The target was a HigA family addiction module antitoxin from Pseudomonas.

Target sequence: MSRIGMRPIHPGEILSEEFLKPLGMTTEALARSLNETEAEIGDVVSQQAGVSAGLAKKLSIQLNTTPEFWLNLQSSFDLRTAQIERG

Starting nanobody, numbered sequentially along the chain: DVQLVESGGGLVQPGGSLRLSCAASGRTSSILGMGWFRQAPGKAREFVVAINDEGSTKDAVSLEGRFTISRDNAKNTVYLQINSLRPEDTAVYYCASAPIALIDALPSRSNYVYWGQGTLVTVSS

In silico complex, binder last:
Amino acid sequence: MSRIGMRPIHPGEILSEEFLKPLGMTTEALARSLNETEAEIGDVVSQQAGVSAGLAKKLSIQLNTTPEFWLNLQSSFDLRTAQIERG
Amino acid sequence: DVQLVESGGGLVQPGGSLRLSCAASGRTSSILGMGWFRQAPGKAREFVVAINDEGSTKDAVSLEGRFTISRDNAKNTVYLQINSLRPEDTAVYYCASAPIALIDALPSRSNYVYWGQGTLVTVSS
Repeated sequence: MSRIGMRPIHPGEILSEEFLKPLGMTTEALARSLNETEAEIGDVVSQQAGVSAGLAKKLSIQLNTTPEFWLNLQSSFDLRTAQIERG
Repeated sequence: DVQLVESGGGLVQPGGSLRLSCAASGRTSSILGMGWFRQAPGKAREFVVAINDEGSTKDAVSLEGRFTISRDNAKNTVYLQINSLRPEDTAVYYCASAPIALIDALPSRSNYVYWGQGTLVTVSS
């Protein structure tokens, strides 16, 4: 049985599925509330970019999490991706 | 869209044992770690034990190993085995899920996104 069937979970997926979708919030609205560009937030949601420490802080305030929540999501994704690439 | 349902709470005598269950449903890819927390009357919710997606566990040292988590992935269920029950273990026990697989992050309550409604364990003196 291969590890290829188990996928890493990108922080953008969590942002979209566990926060934006249940709240009925668009990426445009989130970007505006964070004073970030739509392109930057869109890149995270589309899983083209990760969550930086700066963004983690802004997300934590807006979404009532800790900054560590987002940084740990990023670390978990990076670790799982590296594990799959070695396997 | 993860739903957690705890069961198995009840009244037990000191020294007894109890097994709690937490059935998870919904998107399984978002359930990377599971934890148990408890809240005694008038106290803050505290970490008990957690298990990550690979089966590694971490428990609160102050509980002296009396609390053991296990996982049945086929049933999407986690269990909490509580042994040598003491009156101070009386609390509402909560199951929670976190999308974070890093075991050292799982004791942090703020990393958990979904919470069950809790099940009451009462240890009579």

All structures and binding effects described here were predicted by computation, and none was measured.

## Candidate 1: positions 101 and 110

Arginine in place of the binder's Ala101, with leucine in place of Ser110, yielded a binder predicted to be looser. In the starting design, these CDR3 residues had formed hydrogen bonds, Ala101 through its backbone to target Ser76, and Ser110 to target Thr66. The candidate could not be placed reliably on the target, and the effects of its mutations could not be separated.

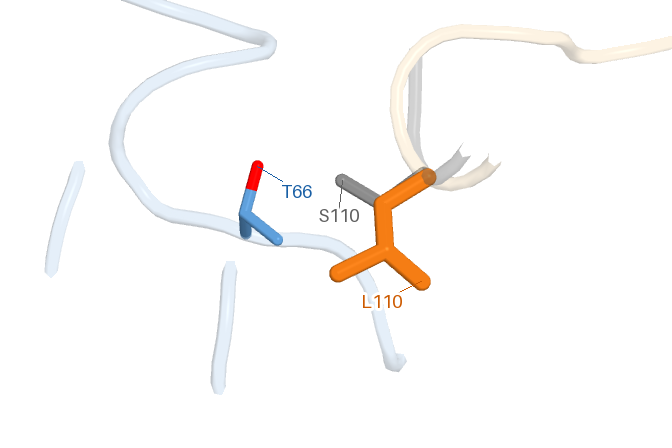
Leucine in place of Ser110 near target Thr66, overlaid on the parent's pose, with the old side chain gray, the new one orange and target residues blue. Only one of the repeated predictions is pictured each time, with dashes for its possible hydrogen bonds; the text follows the consensus of the predictions, so the two can differ.

## Candidate 2: positions 29 and 111

With alanine in place of Ser29 and tyrosine in place of Asn111, predicted binding was reduced. Ser29, in CDR1, had made no consistent contact, whereas Asn111, in CDR3, had rested against target Phe69. The larger tyrosine may have crowded that site, but the modelled complex was too uncertain to implicate either mutation.

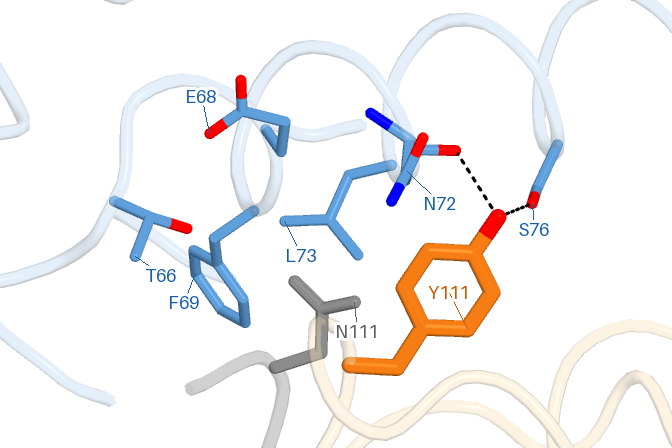
Tyrosine in place of Asn111, with target Thr66, Glu68, Phe69, Asn72, Leu73 and Ser76.

## Candidate 3: position 113

Phenylalanine in place of Val113 made the nanobody bind far better in the prediction. The CDR3 valine had touched target Phe69, while the ring lay against target Glu18 and Phe19, plausibly covering nonpolar surface beyond the reach of valine. Elsewhere, binder Ser29 gained a backbone hydrogen bond to target Arg7, and binder Asp53 and Glu54 met target Gly5 and Met6 respectively, although binder Pro99 lost contact with Phe69. This candidate became the parent.

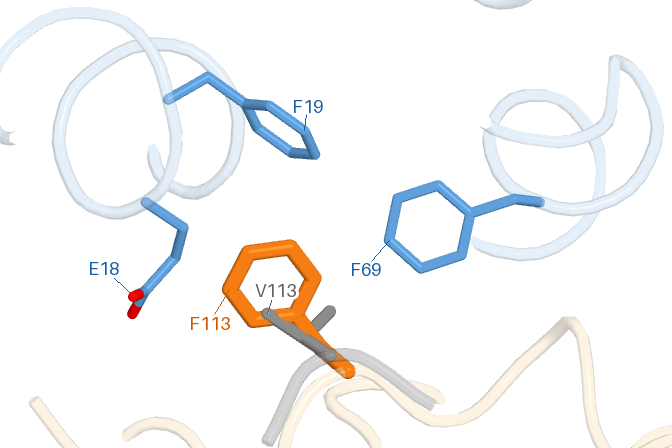
Phenylalanine in place of Val113, with target Glu18, Phe19 and Phe69.

## Candidate 4: positions 30 and 110

Arginine in place of Ser30, with glutamate in place of Ser110, left the predicted affinity essentially unchanged. Both serines had only grazed the target. Arg30, in CDR1, formed salt bridges with target Glu13, Glu17 and Glu18, and Glu110 settled against target Thr66. However, Arg30 approached the likewise positive target Arg7, and binder Arg27 lost its salt bridge to Glu18, so gains and costs may have cancelled. Neither mutation was retained.

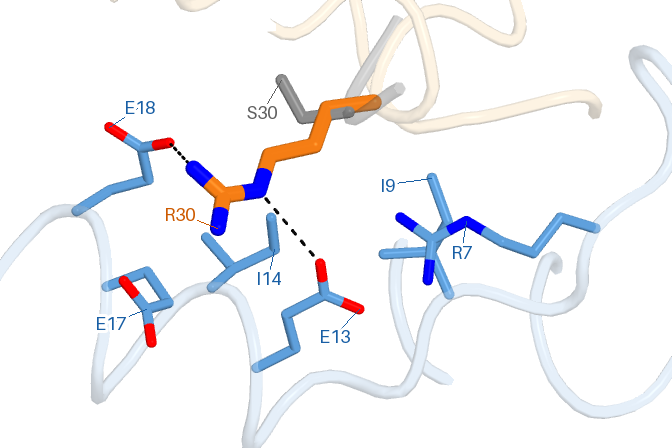
Arginine in place of Ser30, with target Arg7, Ile9, Glu13, Ile14, Glu17 and Glu18.

## Candidate 5: positions 32 and 111

Valine in place of Leu32, combined with arginine in place of Asn111, amounted to a large loss in predicted binding. In the parent, Leu32 of CDR1 lay against target Ile9, and Asn111 was hydrogen-bonded to target Asn72. A shorter side chain at the former and a long, charged one at the latter could each have disturbed the fit, but no dependable binding arrangement emerged.

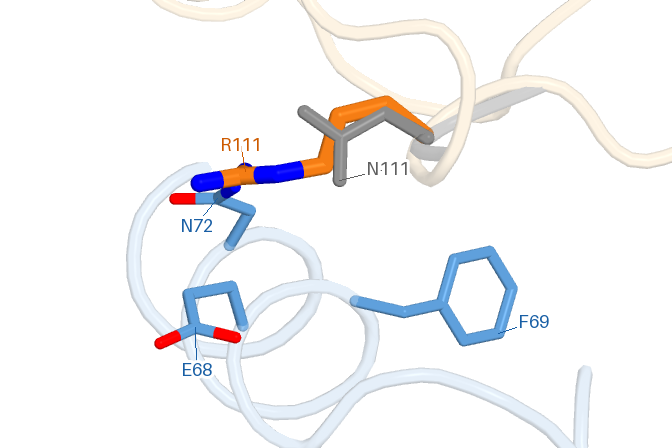
Arginine in place of Asn111, overlaid on the parent's pose, with target Glu68, Phe69 and Asn72.

## Candidate 6: position 30

Where arginine alone was introduced in place of Ser30, modelled affinity was preserved. As in candidate 4, it paired with target Glu13, Glu17 and Glu18 and lay near target Arg7, while binder Arg27 gave up Glu18. The new salt bridges thus seemed partly to replace an existing one. The similar outcomes also suggested that Glu110 had mattered little in candidate 4. The parent was kept.

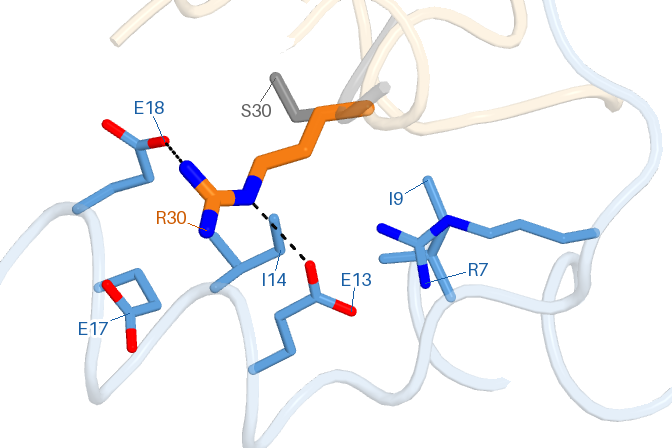
Arginine in place of Ser30 as a single mutation, with target Arg7, Ile9, Glu13, Ile14, Glu17 and Glu18.

## Candidate 7: positions 30 and 102

Lysine in place of Ser30, together with phenylalanine in place of Leu102, yielded a much looser binder in the prediction. Leu102, in CDR3, had lain along a target helix at Asn72, Ser75, Ser76 and Leu79. Since position 30 had tolerated a positive charge, the rigid ring was the likelier difficulty, but it was not tested alone and the candidate's placement was unresolved.

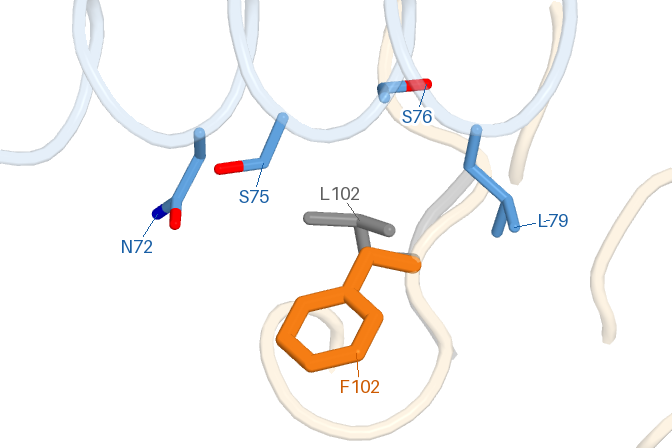
Phenylalanine in place of Leu102, with target Asn72, Ser75, Ser76 and Leu79.

## Candidate 8: position 100

With glutamate in place of Ile100, predicted binding was greatly reduced. The CDR3 isoleucine had nestled against target Phe69, Asn72 and Leu73, and no convincing complex formed without it. Removing a carboxylate from water is costly unless it finds a partner, and this largely nonpolar site probably offered little compensation.

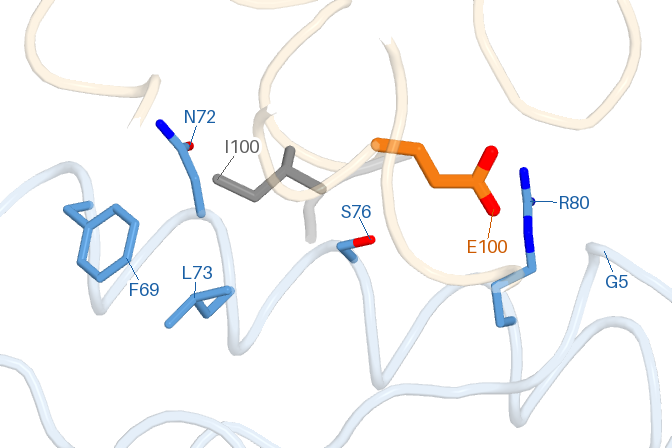
Glutamate in place of Ile100, overlaid on the parent's pose, with target residues including Phe69, Asn72 and Leu73.

## Candidate 9: position 111

Aspartate in place of Asn111 made the nanobody bind far worse in the model. The hydrogen bond to target Asn72 survived, and only the contact between binder Asp53 and target Gly5 disappeared, so the contacts did not explain so large a change. As the two side chains are similar in shape, the added charge may have been responsible.

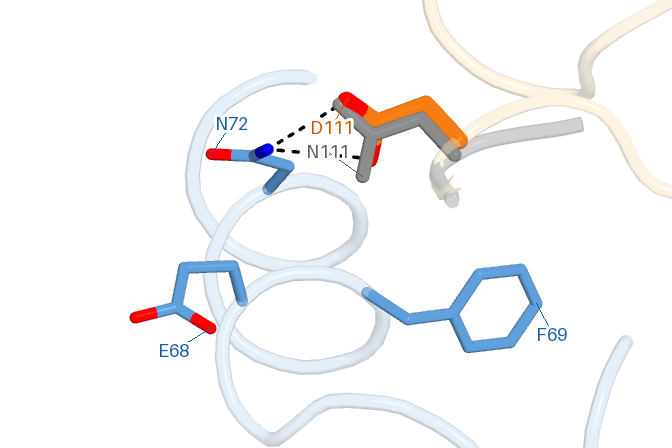
Aspartate in place of Asn111, with target Glu68, Phe69 and Asn72.

## Candidate 10: position 29

Aspartate in place of Ser29 had no appreciable effect on computed affinity. It kept the backbone hydrogen bond to target Arg7 and added a salt bridge to the same residue. Surface ion pairs often barely repay the loss of hydration, which may have been the case here. The mutation was not carried forward.

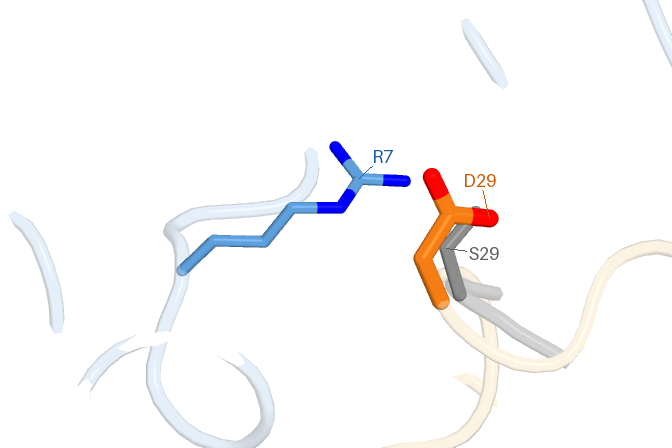
Aspartate in place of Ser29, with target Arg7.

## Candidate 11: positions 53 and 100

Leucine in place of both Asp53 and Ile100 represented a large predicted loss for binding. Asp53, in CDR2, had touched target Gly5 and Met6 and formed a salt bridge with target Arg80, which leucine could not reproduce. Leu100 remained nonpolar but altered the branching beside target Phe69 and Leu73. The complex was poorly defined, and either mutation could have contributed.

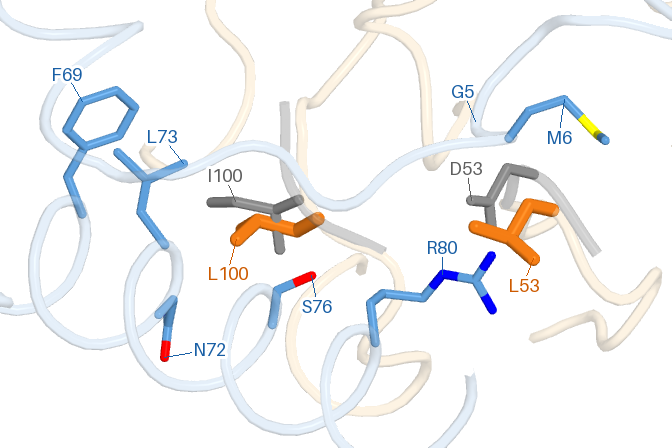
Leucine in place of Asp53 and Ile100, with target Gly5, Met6, Phe69, Asn72, Leu73, Ser76 and Arg80.

## Candidate 12: position 111

Where arginine alone stood in place of Asn111, predicted affinity fell steeply. The parent's hydrogen bond to target Asn72 gave way to no trustworthy arrangement. This mutation was therefore sufficient to account for candidate 5, leaving the effect of Val32 unknown. Taken with the aspartate and tyrosine candidates, the result suggested a preference for a compact, uncharged side chain.

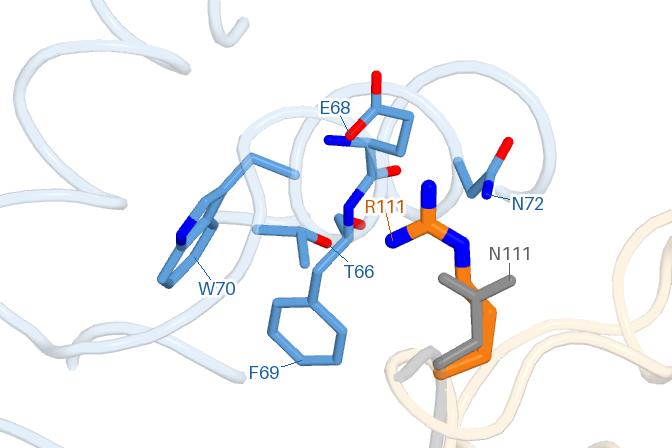
Arginine in place of Asn111, overlaid on the parent's pose, with target Thr66, Glu68, Phe69, Trp70 and Asn72.

## Candidate 13: positions 27 and 105

Alanine in place of Arg27, with proline in place of Ala105, yielded a binder expected to be much looser. Despite its proximity to target Arg7, Arg27 of CDR1 had formed salt bridges with target Glu13 and Glu18 and touched Glu17. Ala105 had merely brushed target Asn72, but proline might have distorted the CDR3 backbone. With the binder's position uncertain, lost charge and altered loop shape could not be distinguished.

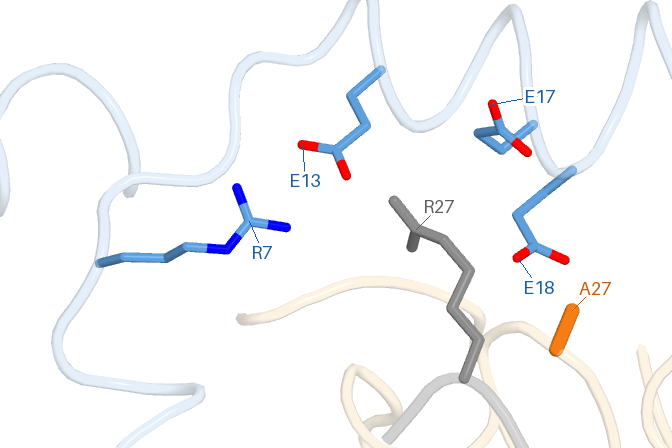
Alanine in place of Arg27, with target Arg7, Glu13, Glu17 and Glu18.

## Candidate 14: position 101

With tyrosine in place of Ala101, modelled binding was reduced. The backbone hydrogen bond to target Ser76 persisted, and the ring added contacts with target Ser76, Leu79 and Arg80. However, binder Glu54 no longer rested against Arg80, nor binder Leu102 against target Asn72. The larger side chain apparently gained its surface at the expense of its neighbours.

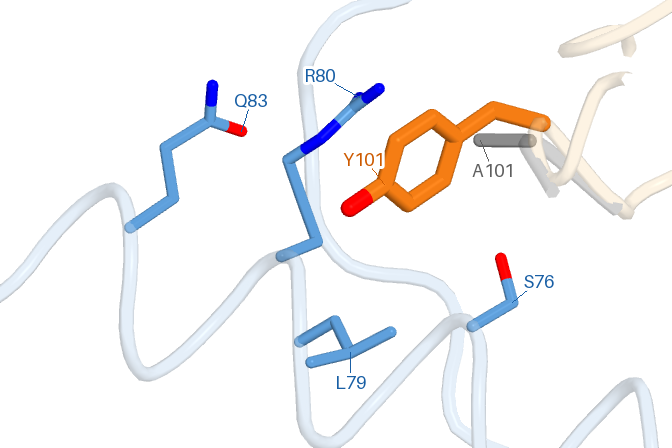
Tyrosine in place of Ala101, with target Ser76, Leu79, Arg80 and Gln83.

## Candidate 15: positions 101 and 113

Aspartate in place of Ala101 and asparagine in place of Phe113 made the nanobody bind worse in the prediction. Asp101 kept the backbone bond to target Ser76 and gained a salt bridge with target Arg80. Asn113 left target Glu18 and Phe19 for Phe69, where valine had once sat, and binder Asp53 lost target Gly5. The decline was consistent with the ring's benefit in candidate 3, although a cost from Asp101 could not be excluded.

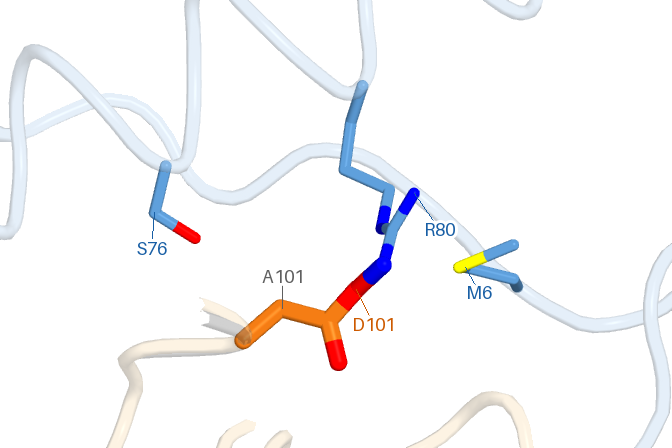
Aspartate in place of Ala101, with target Met6, Ser76 and Arg80.

## Candidate 16: positions 99 and 110

Phenylalanine in place of Pro99, with glutamate in place of Ser110, produced a predicted gain in affinity. The CDR3 proline had touched target Ile14 and Leu73, and the ring extended these contacts to target Glu18 and Phe69. Glu110 again lay against target Thr66. Binder Ile100 also reached target Ser76 and binder Phe113 reached Phe69, while binder Asp53 lost target Gly5. Fuller nonpolar packing was a plausible explanation, although Phe99 was never tested alone. Both mutations passed into the new parent.

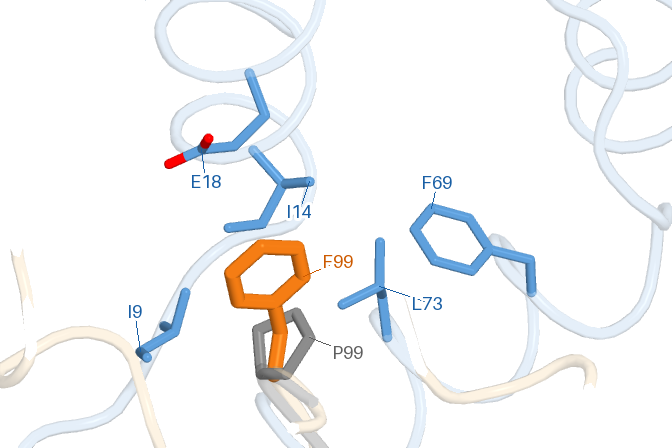
Phenylalanine in place of Pro99, with target Ile9, Ile14, Glu18, Phe69 and Leu73.

## Candidate 17: positions 30 and 104

Arginine in place of Ser30, with alanine in place of Asp104, was a gain for predicted binding. Whereas serine had skimmed target Arg7 and Ile9, arginine lay along target Ile9, Glu13, Ile14 and Glu17 and formed salt bridges with Glu13 and Glu18. Binder Arg27 switched from Glu13 to Glu17 and left the positive Arg7, which Arg30 now approached. Binder Asp1 also ceased to lie near the negative Glu18. Position 104, in CDR3, made no persistent contact before or after. Because Arg30 had made no difference in the earlier parent, the gain could have reflected its new surroundings, the removal of Asp104, or both. Both mutations were retained.

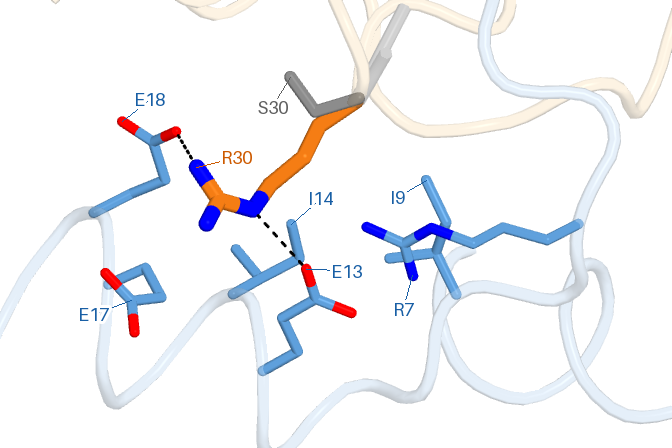
Arginine in place of Ser30 in the parent bearing Phe99, with target Arg7, Ile9, Glu13, Ile14, Glu17 and Glu18.

## The resulting design and the target's preferences

Candidate 17 was the best design overall, with a confidently modelled interface and far better predicted binding than the starting nanobody. It carried the new residues Arg30, Phe99, Ala104, Glu110 and Phe113.

Final sequence: DVQLVESGGGLVQPGGSLRLSCAASGRTSRILGMGWFRQAPGKAREFVVAINDEGSTKDAVSLEGRFTISRDNAKNTVYLQINSLRPEDTAVYYCASAFIALIAALPSRENYFYWGQGTLVTVSS

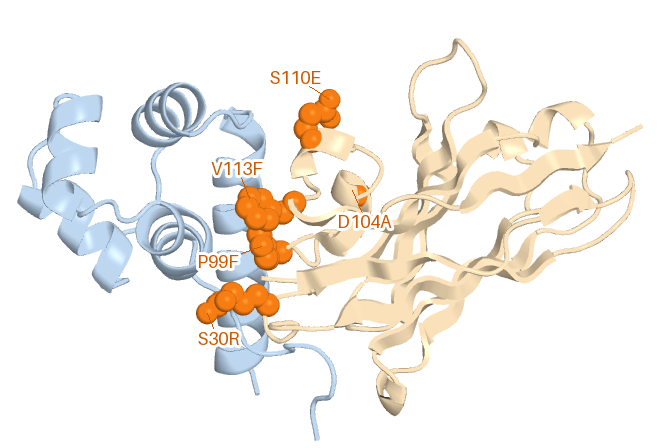
The final complex, with the target pale blue, the binder pale orange and side chains differing from the start shown as orange spheres.

The predictions favored nonpolar CDR3 side chains against target Ile14, Phe19, Phe69 and Leu73. The clearest evidence supported an aromatic ring at binder position 113, with less direct support for another at 99 and for keeping Ile100. Along the target helix bearing Asn72 and Ser76, they favored a small residue at binder position 101, neutral asparagine at 111 and, more tentatively, leucine at 102.

The best design surrounded this core with complementary charges. Binder Arg27 and Arg30 faced target Glu13, Glu17 and Glu18, and binder Asp53 and Glu54 faced target Arg80. Binder Leu32 covered target Ile9, and binder Tyr114 hydrogen-bonded to Glu18. The predictions disfavored a negative charge at binder position 100, either charge at 111 and bulk at 101. Additional salt bridges did not by themselves improve predicted binding, and new contacts appeared most useful when they extended the nonpolar core without displacing their neighbours.